Client: How does a minibinder grip a surface where greasy helix faces lie between basic side chains and an acidic loop? My target is a bacterial HD domain-containing protein.

Target sequence: MTTVEEIRPARMWRQMPTELRTSAARSFWSDEQAALEQAEAVALIARQIKFRPKSVISLPHDKKAKHLAALAQVSDLLAARLLISYHLEHQRPMMGAFLDLLGIAHDDGLIKDEEPKKPDDATLDKAVKELSTKFPQPDVARYFWALLWQDPETWGGLKGRPELAID

Starting binder: NSKEIIDDGFPGNDMLLKEEWDKLMDRYEALTKKYYEIAKELGLMDPFNPKKREKEKKLEKEFLEKLDKIVNS

In silico complex, binder last:
């Protein structure tokens, strides 16, 4: 009965509760792998508060996180990275559990092989259902969307599954 | 409007004419946008996969160095 419609990263960010946006923004500013996305966020904050970028960069992480969490309108690139930074800091056990169910080699939720084998539908059917019994559905759904956004060739089998519903 | 002063109050930061601040922001934003377009075109953006991420690091370093020059100019 339900084919879950695709949701863009910017829409997901806009719909996220303020507490979750704040947590994601804190993770984002601590994410050393997000330096260029952080530069985009610096520009957005600089424009909003009429600071130069240097002054925004010098703000404490908590203040930068508050400014960023208050912005409902951000690019798809920035929104995706905000959510991914959150997962990289807070959701490693869930990410690792999913990859274990798929037989994909990983280091604490980070895929080891440059080009992992695309999971078949039967393997995905079992893995998505089992993950959904172990972890809160909204967390699972956001992770699956993040996988789809980053590597649709590998993760395309997730499309349309009810486990992606955000409600 | 171009004669408006931007003063963020941080120690060591000189006041800027708004026109100068606008130029700084335009250069900064243009560079961040260019990085995104190049990285997306090359298929280098997957933070869940460190081997793909490693290939991105060289490009990132080059753009961060240019951003630092803009910030400190």
């Amino acid at each position: 009965m339900t084919t879950v419609e695709e949701i863009r990263p910017a829409r997901m960010w806009r719909q996220m509760p303020t507490e979750l946006r704040t947590s994601a923004a804190r993770s984002f500013w601590s994410d050393e792998q997000a330096a260029l996305e952080q530069a985009e966020a610096v520009a957005l904050i600089a424009r909003q508060i009429k600071f130069r970028p240097k002054s925004v960069i010098s703000l404490p992480h908590d203040k930068k996180a508050k400014h960023l969490a208050a912005l409902a309108q951000v690019s798809d690139l920035l929104a995706a990275r905000l959510l991914i930074s959150y997962h990289l800091e807070h959701q490693r056990p869930m990410m690792g559990a999913f990859l274990d169910l798929l037989g994909i080699a990983h280091d604490d939720g980070l895929i080891k092989d440059e080009e992992p084998k695309k999971p078949d539908d039967a393997t995905l059917d079992k893995a998505v259902k089992e993950l959904s019994t172990k972890f809160p559905q909204p967390d699972v759904a956001r992770y699956f969307w993040a996988l789809l956004w980053q590597d649709p060739e590998t993760w395309g089998g997730l499309k349309g599954r009810p486990e992606l519903a955000i409600d | 409007n171009s004669k408006e002063i931007i003063d963020d109050g941080f120690p060591g930061n000189d006041m800027l004419l708004k026109e100068e601040w606008d130029k700084l922001m335009d250069r900064y934003e243009a560079l961040t946008k260019k990085y995104y377009e190049i990285a997306k075109e090359l298929g280098l953006m997957d933070p869940f996969n460190p081997k793909k991420r490693e290939k991105e690091k060289k490009l990132e370093k080059e753009f961060l160095e240019k951003l630092d020059k803009i910030v400190n100019s």

Consultant: It has to match shape and charge together. All structures and binding changes here are computed from modelled interfaces, not measured. Each design is compared with the template, meaning the best so far. I'll mark target residues as such; the rest are the binder's.

Client: I only have budget for variants that improve binding. Does p.Thr32Leu + p.Phe48Val qualify?

Consultant: It doesn't; predicted binding is flat. Leu32, on the first helix, keeps threonine's contact with target Ala39 and adds target Glu40. In the loop between the helices, Phe48 fills a largely hydrophobic pocket including target Ile84, Leu88, Met95 and Leu147, whereas the small valine reaches only target Ile84. The mutations may offset each other, but neither is seen alone. The template stays.

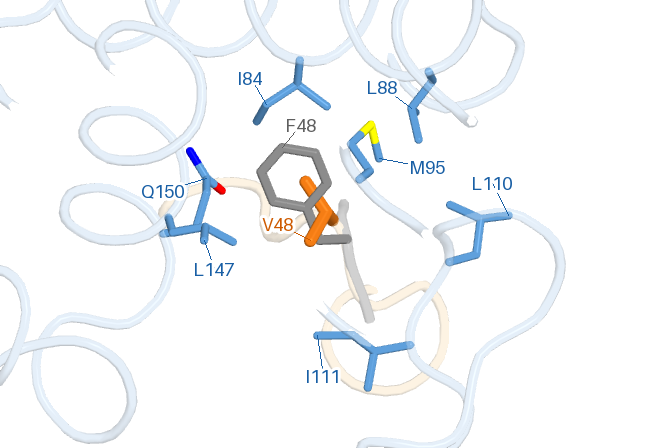
The p.Phe48Val site, with the old side chain gray, the new one orange and target residues blue, including Ile84, Leu88, Met95 and Leu147. Each close-up shows one of several predicted models, with close polar atoms joined by dashes; the text follows the consensus of the predictions, so the two can differ.

Client: Is this binder improved by p.Leu16Glu + p.Lys51Trp?

Consultant: It appears not; modelled binding is far worse. In the template, Leu16 on the second strand rests against target Arg52, and Lys51 on the second helix against target Glu114. The variant cannot be placed reliably on the target, so there are no new contacts to explain the drop or to single out either mutation.

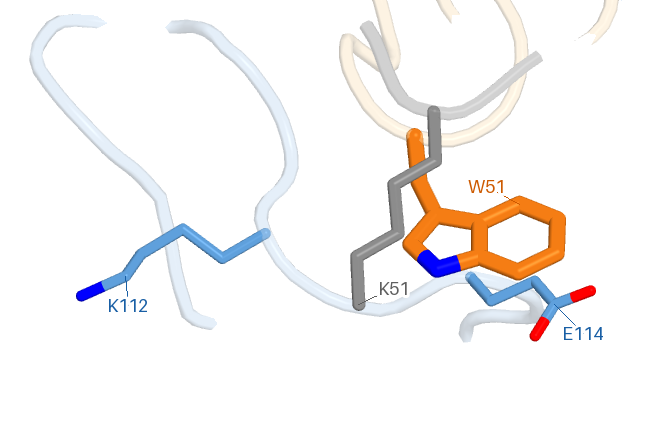
The p.Lys51Trp site with target Lys112 and Glu114.

Client: p.Asp8Asn + p.Lys55His: keep or toss, binding-wise?

Consultant: Toss; binding is predicted to worsen. The loop residue Asp8 forms a salt bridge with target Arg52 and hydrogen bonds to its backbone and to target Ser55. Lys55, on the second helix, pairs with target Glu114. Neither replacement holds a lasting contact. Removing two complementary charges is a plausible cause, though their shares are unknown.

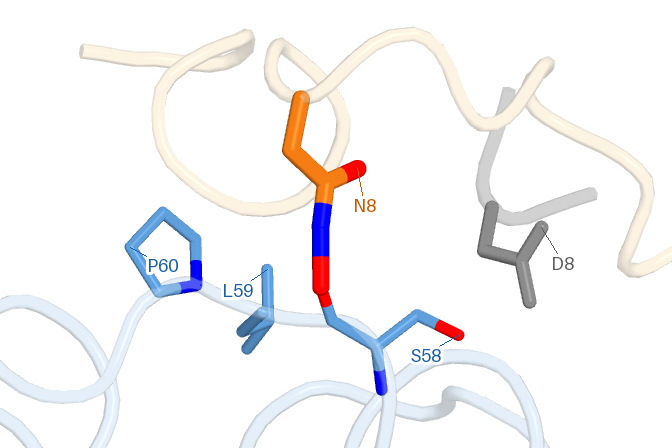
The p.Asp8Asn site, with the old binder overlaid on the new pose, beside target Ser58, Leu59 and Pro60.

Client: Does p.Tyr36Ile earn a place in my budget?

Consultant: It does; predicted binding rises sharply, and this becomes the template. Both side chains touch target Leu77 from the first helix, so the differences lie nearby. Thr32 now reaches target Glu40, while Met45 meets target Glu37 and makes a backbone hydrogen bond to target Gln150. Some packing on target Leu36 is lost. My inference is that compact isoleucine lets the surfaces settle together better than a bulky ring does.

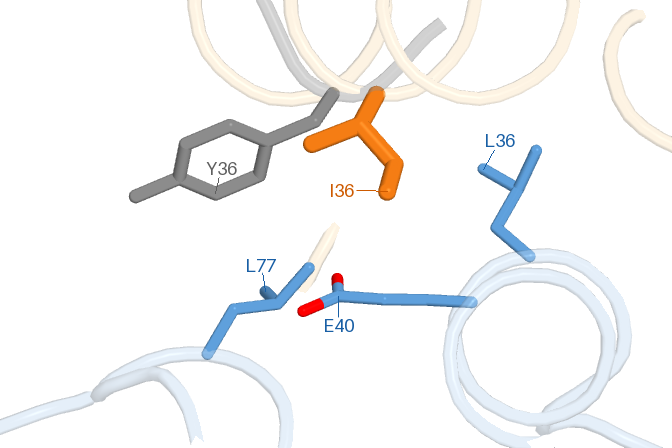
The p.Tyr36Ile site with target Leu36, Glu40 and Leu77.

Client: Is the new template improved by p.Asn13His + p.Phe63Tyr?

Consultant: It appears not; computed binding weakens. At loop position 13, histidine preserves the hydrogen bond to target Ser55 but leans on target Lys54 and Ser55 instead of target Arg52. Tyr63, on the second helix, covers target Leu36 and Ala39 just as phenylalanine does. The cost could come from leaving the arginine or from bringing a hydroxyl to a nonpolar patch.

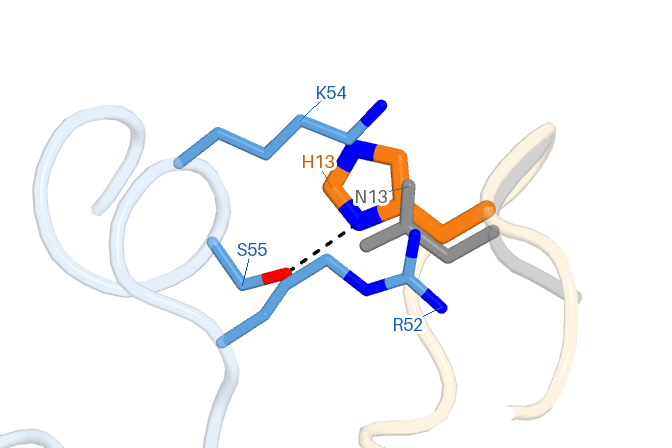
The p.Asn13His site with target Arg52, Lys54 and Ser55.

Client: Keep or toss p.Leu16Ile + p.Leu64Gln?

Consultant: Either; expected binding is about the same, so the template stands. Isoleucine, like leucine, offers a hydrocarbon surface to target Arg52. On the second helix, polar Gln64 gives up leucine's contact with target Ala35, which suggests that this contact matters little.

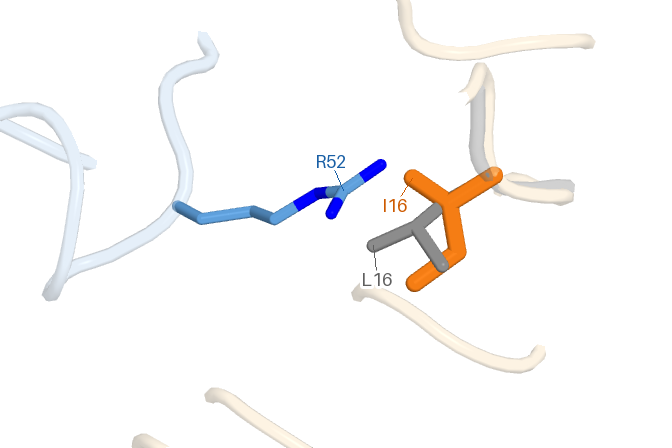
The p.Leu16Ile site with target Arg52.

Client: Would p.Leu16Asp + p.Phe48Val qualify for funding?

Consultant: It wouldn't; predicted binding goes down. Asp16 loses hold of target Arg52 despite their opposite charges. Val48 retains the backbone hydrogen bond to target Ile111 but none of phenylalanine's pocket packing. Both designs with an acid at position 16 fare poorly, hinting that it needs hydrocarbon against the arginine's long side chain, although each carries a second mutation.

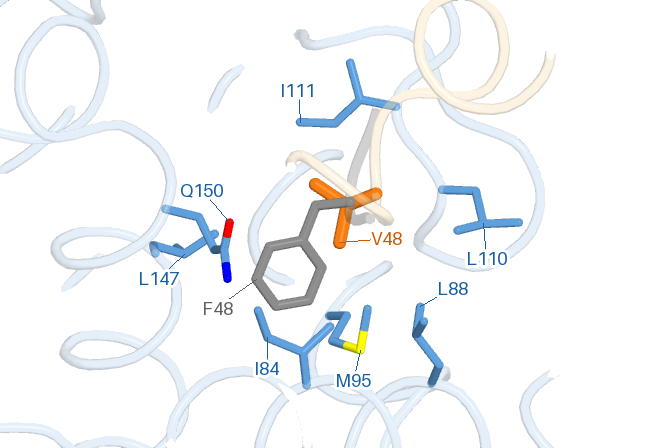
The p.Phe48Val site with target Ile84, Leu88, Met95, Ile111 and Leu147.

Client: Does p.Asp8Glu + p.Thr32Ile + p.Ile36Tyr improve the binder?

Consultant: Apparently not; modelled binding worsens. The longer Glu8 keeps the salt bridge to target Arg52 but loses the bond to its backbone and the packing on target Phe51. Ile32 touches the same residues as threonine. Tyr36 gains a hydrogen bond to target Glu40, yet Met45 leaves target Glu37. Undoing the favorable mutation at position 36 probably contributes, new hydrogen bond notwithstanding.

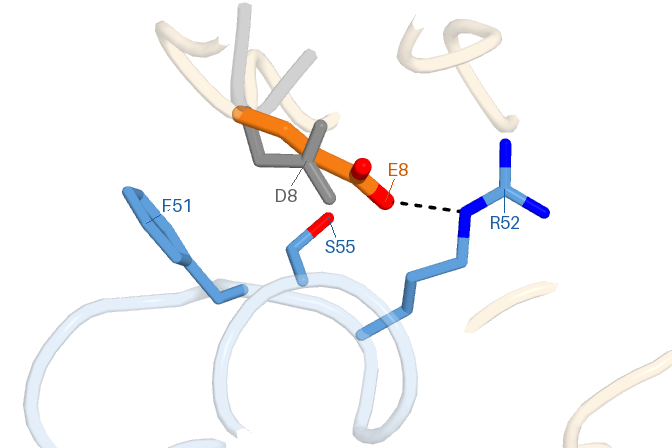
The p.Asp8Glu site with target Phe51, Arg52 and Ser55.

Client: p.Tyr28Phe + p.Glu56Lys: keep or toss?

Consultant: Keep; predicted binding improves, and both join the template. On the second helix, Glu56 only grazes target Leu36, whereas Lys56 forms a salt bridge with target Glu37 and a hydrogen bond to the backbone of target Gln33, albeit near the positive target Arg81. On the first helix, Phe28 loses tyrosine's hydrogen bond to the backbone of target Ala39 but still covers target Ala39, Val42, Ala43 and Pro53. The charge reversal makes chemical sense, but the gain belongs to the pair.

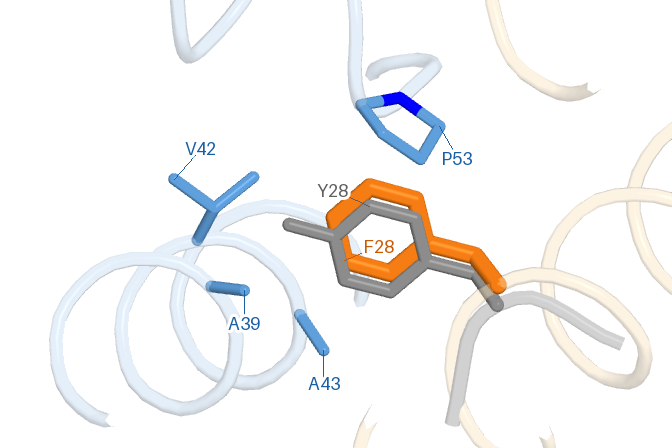
The p.Tyr28Phe site with target Ala39, Val42, Ala43 and Pro53.

Client: Is p.Glu29Gln + p.Pro50Ile worth my budget?

Consultant: It isn't; computed binding is level. On the first helix, Gln29 trades a salt bridge with target Arg47 for a hydrogen bond. At the start of the second, Pro50 touches target Asp113 and Glu114, while isoleucine lies along target Leu110, Ile111 and Lys112 and adds a backbone hydrogen bond. A loss at one site may cancel a gain at the other.

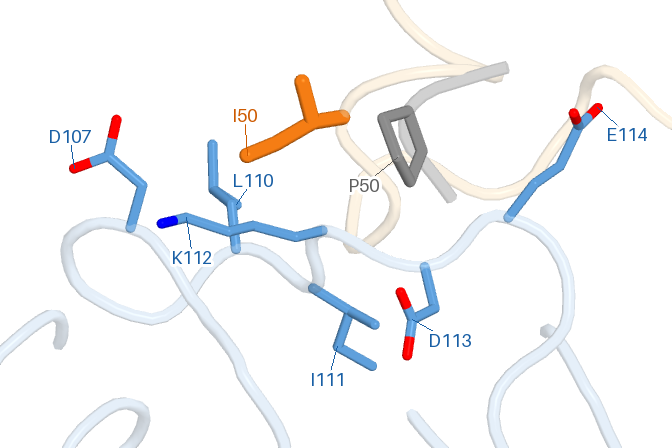
The p.Pro50Ile site with target Leu110, Ile111, Lys112, Asp113 and Glu114.

Client: Is the binder improved by p.Phe10Leu + p.Ile36Phe + p.Leu64Trp?

Consultant: It appears not; expected binding falls. In its loop, Leu10 loses phenylalanine's contacts with target Phe51, Ser58 and Leu59 and picks up target Arg52. Phe36 spreads beyond isoleucine's reach onto target Leu36 and Glu37, while Met45 loses target Leu77. Trp64 extends from target Ala35 to target Ala39 and Ile57. Larger side chains can touch more without fitting better, and a ring at position 36 is again a suspect.

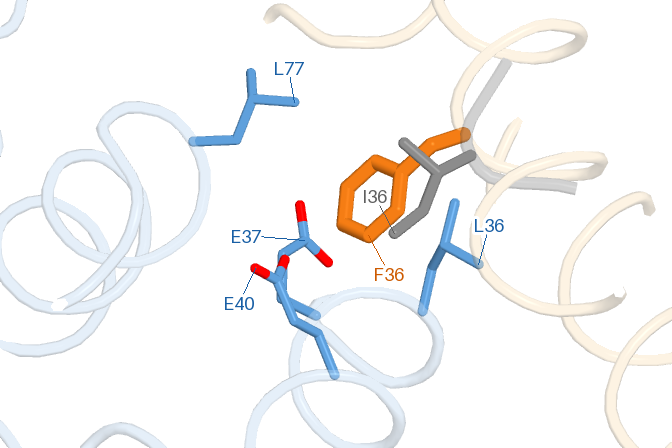
The p.Ile36Phe site with target Leu36, Glu37, Glu40 and Leu77.

Client: Should I keep or toss p.Asp14Pro?

Consultant: Either; predicted binding is essentially unaffected, and the template stays. This loop position bonds to target Arg52 through its backbone, and proline preserves that bond. That may be why the acidic side chain is dispensable.

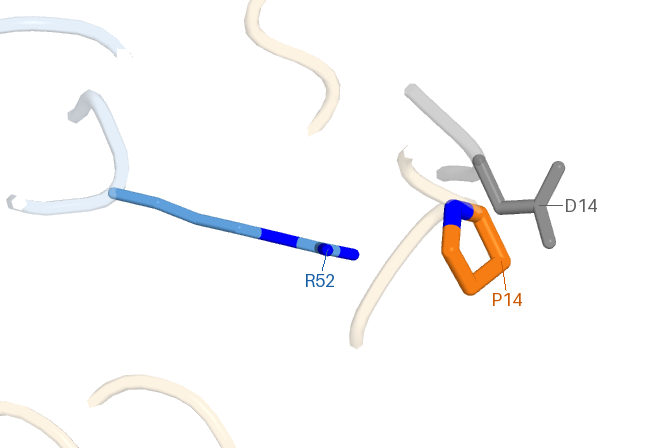
The p.Asp14Pro site with target Arg52.

Client: Does p.Ile6Gln + p.Glu60Phe qualify for spending?

Consultant: It doesn't; modelled binding is flat. On the first strand, Gln6 drops isoleucine's contact with target Lys50. On the second helix, Phe60 removes a negative charge near target Glu37 and reaches target Gln33, but sacrifices hydrogen bonds to the backbone of target Ala35 and Leu36. Asp8 also loses its salt bridge to target Arg52. Reduced repulsion and added packing may balance those losses.

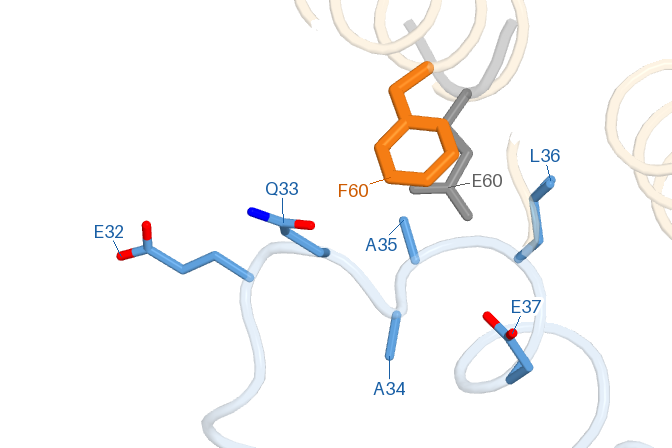
The p.Glu60Phe site with target Gln33, Ala35, Leu36 and Glu37.

Client: Is the binder any better with p.Met15Tyr?

Consultant: It appears not; the prediction hardly moves. At this second-strand position, methionine and tyrosine both merely brush target Arg52, so the ring presumably has little to engage.

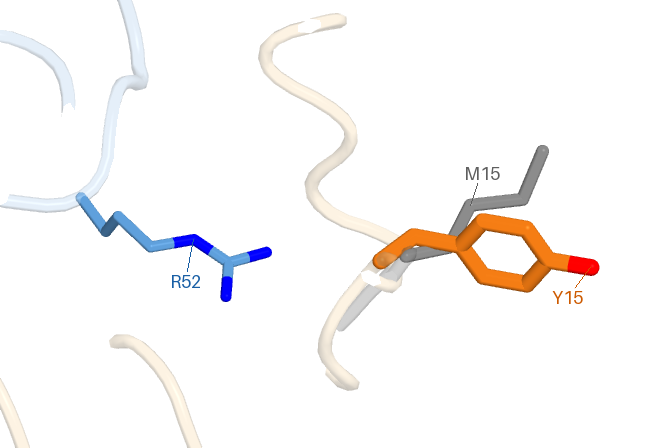
The p.Met15Tyr site with target Arg52.

Client: And p.Phe10Leu alone: keep or toss?

Consultant: Either; computed binding is about equal, so Phe10 remains. Leucine holds on to target Ser55 but lets go of target Phe51, Ser58 and Leu59, apparently at little cost. This points to Phe36, Trp64 or the combination as the trouble in the earlier design containing Leu10.

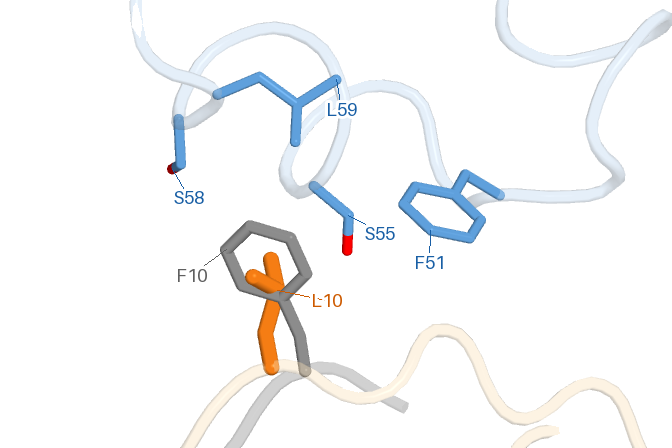
The p.Phe10Leu site with target Phe51, Ser55, Ser58 and Leu59.

Client: Does p.Asp14Pro + p.Leu16Ile + p.Pro50Lys qualify for the budget?

Consultant: It qualifies; predicted binding goes up, and all three enter the template. Binder Lys50 exchanges proline's contacts with target Asp113 and Glu114 for a salt bridge to target Asp107 and a backbone hydrogen bond with target Ile111. Ile16 still rests on target Arg52, while Pro14 loses its bond to that residue and the backbone of Asn13 gains one. Pro14 alone and Ile16 in another pairing change little, which hints at the lysine, but no design isolates it.

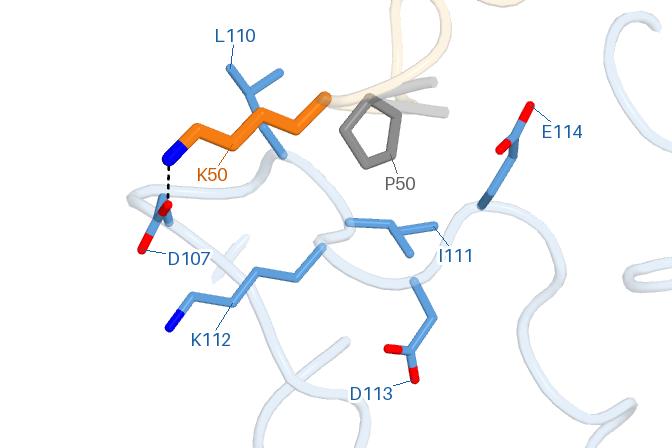
The p.Pro50Lys site with target Asp107, Ile111, Asp113 and Glu114.

Client: Which design is best overall?

Consultant: That one, carrying p.Asp14Pro + p.Leu16Ile + p.Tyr28Phe + p.Tyr36Ile + p.Pro50Lys + p.Glu56Lys. Its interface is confidently modelled, and it is predicted to bind far better than the start.

Final binder: NSKEIIDDGFPGNPMILKEEWDKLMDRFEALTKKYIEIAKELGLMDPFNKKKREKKKKLEKEFLEKLDKIVNS

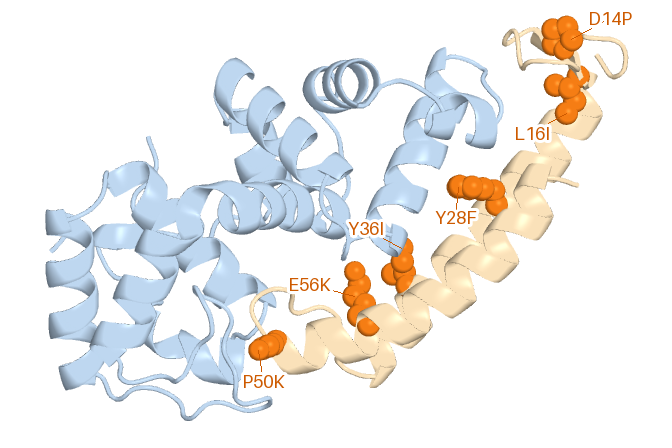
The whole final complex, with the target pale blue, the binder pale orange and side chains that differ from the start as orange spheres.

Client: So what does this target want from a binder?

Consultant: The predictions favor a hydrophobic first helix, with Trp21, Met25 and Phe28 covering the target from Ala39 to Pro53. They most clearly prefer compact isoleucine over tyrosine at position 36, perhaps through overall fit, since Ile36 has no steady target contact in the final model. Phe48 fills the pocket around target Ile84, though one design tolerates valine there.

Around that core, they favor complementary charges: Asp8 for target Arg52, Asp26 and Glu29 for target Arg47, and lysines at 50, 55 and 56 for target Asp107, Glu114 and Glu37, respectively. Positions 10, 14 and 15 look permissive. Keep position 16 aliphatic rather than acidic, and avoid rings at 36 or removing the charges at 8 and 55 together. Most of these preferences rest on combined mutations, so the predictions support the combinations more firmly than any single residue.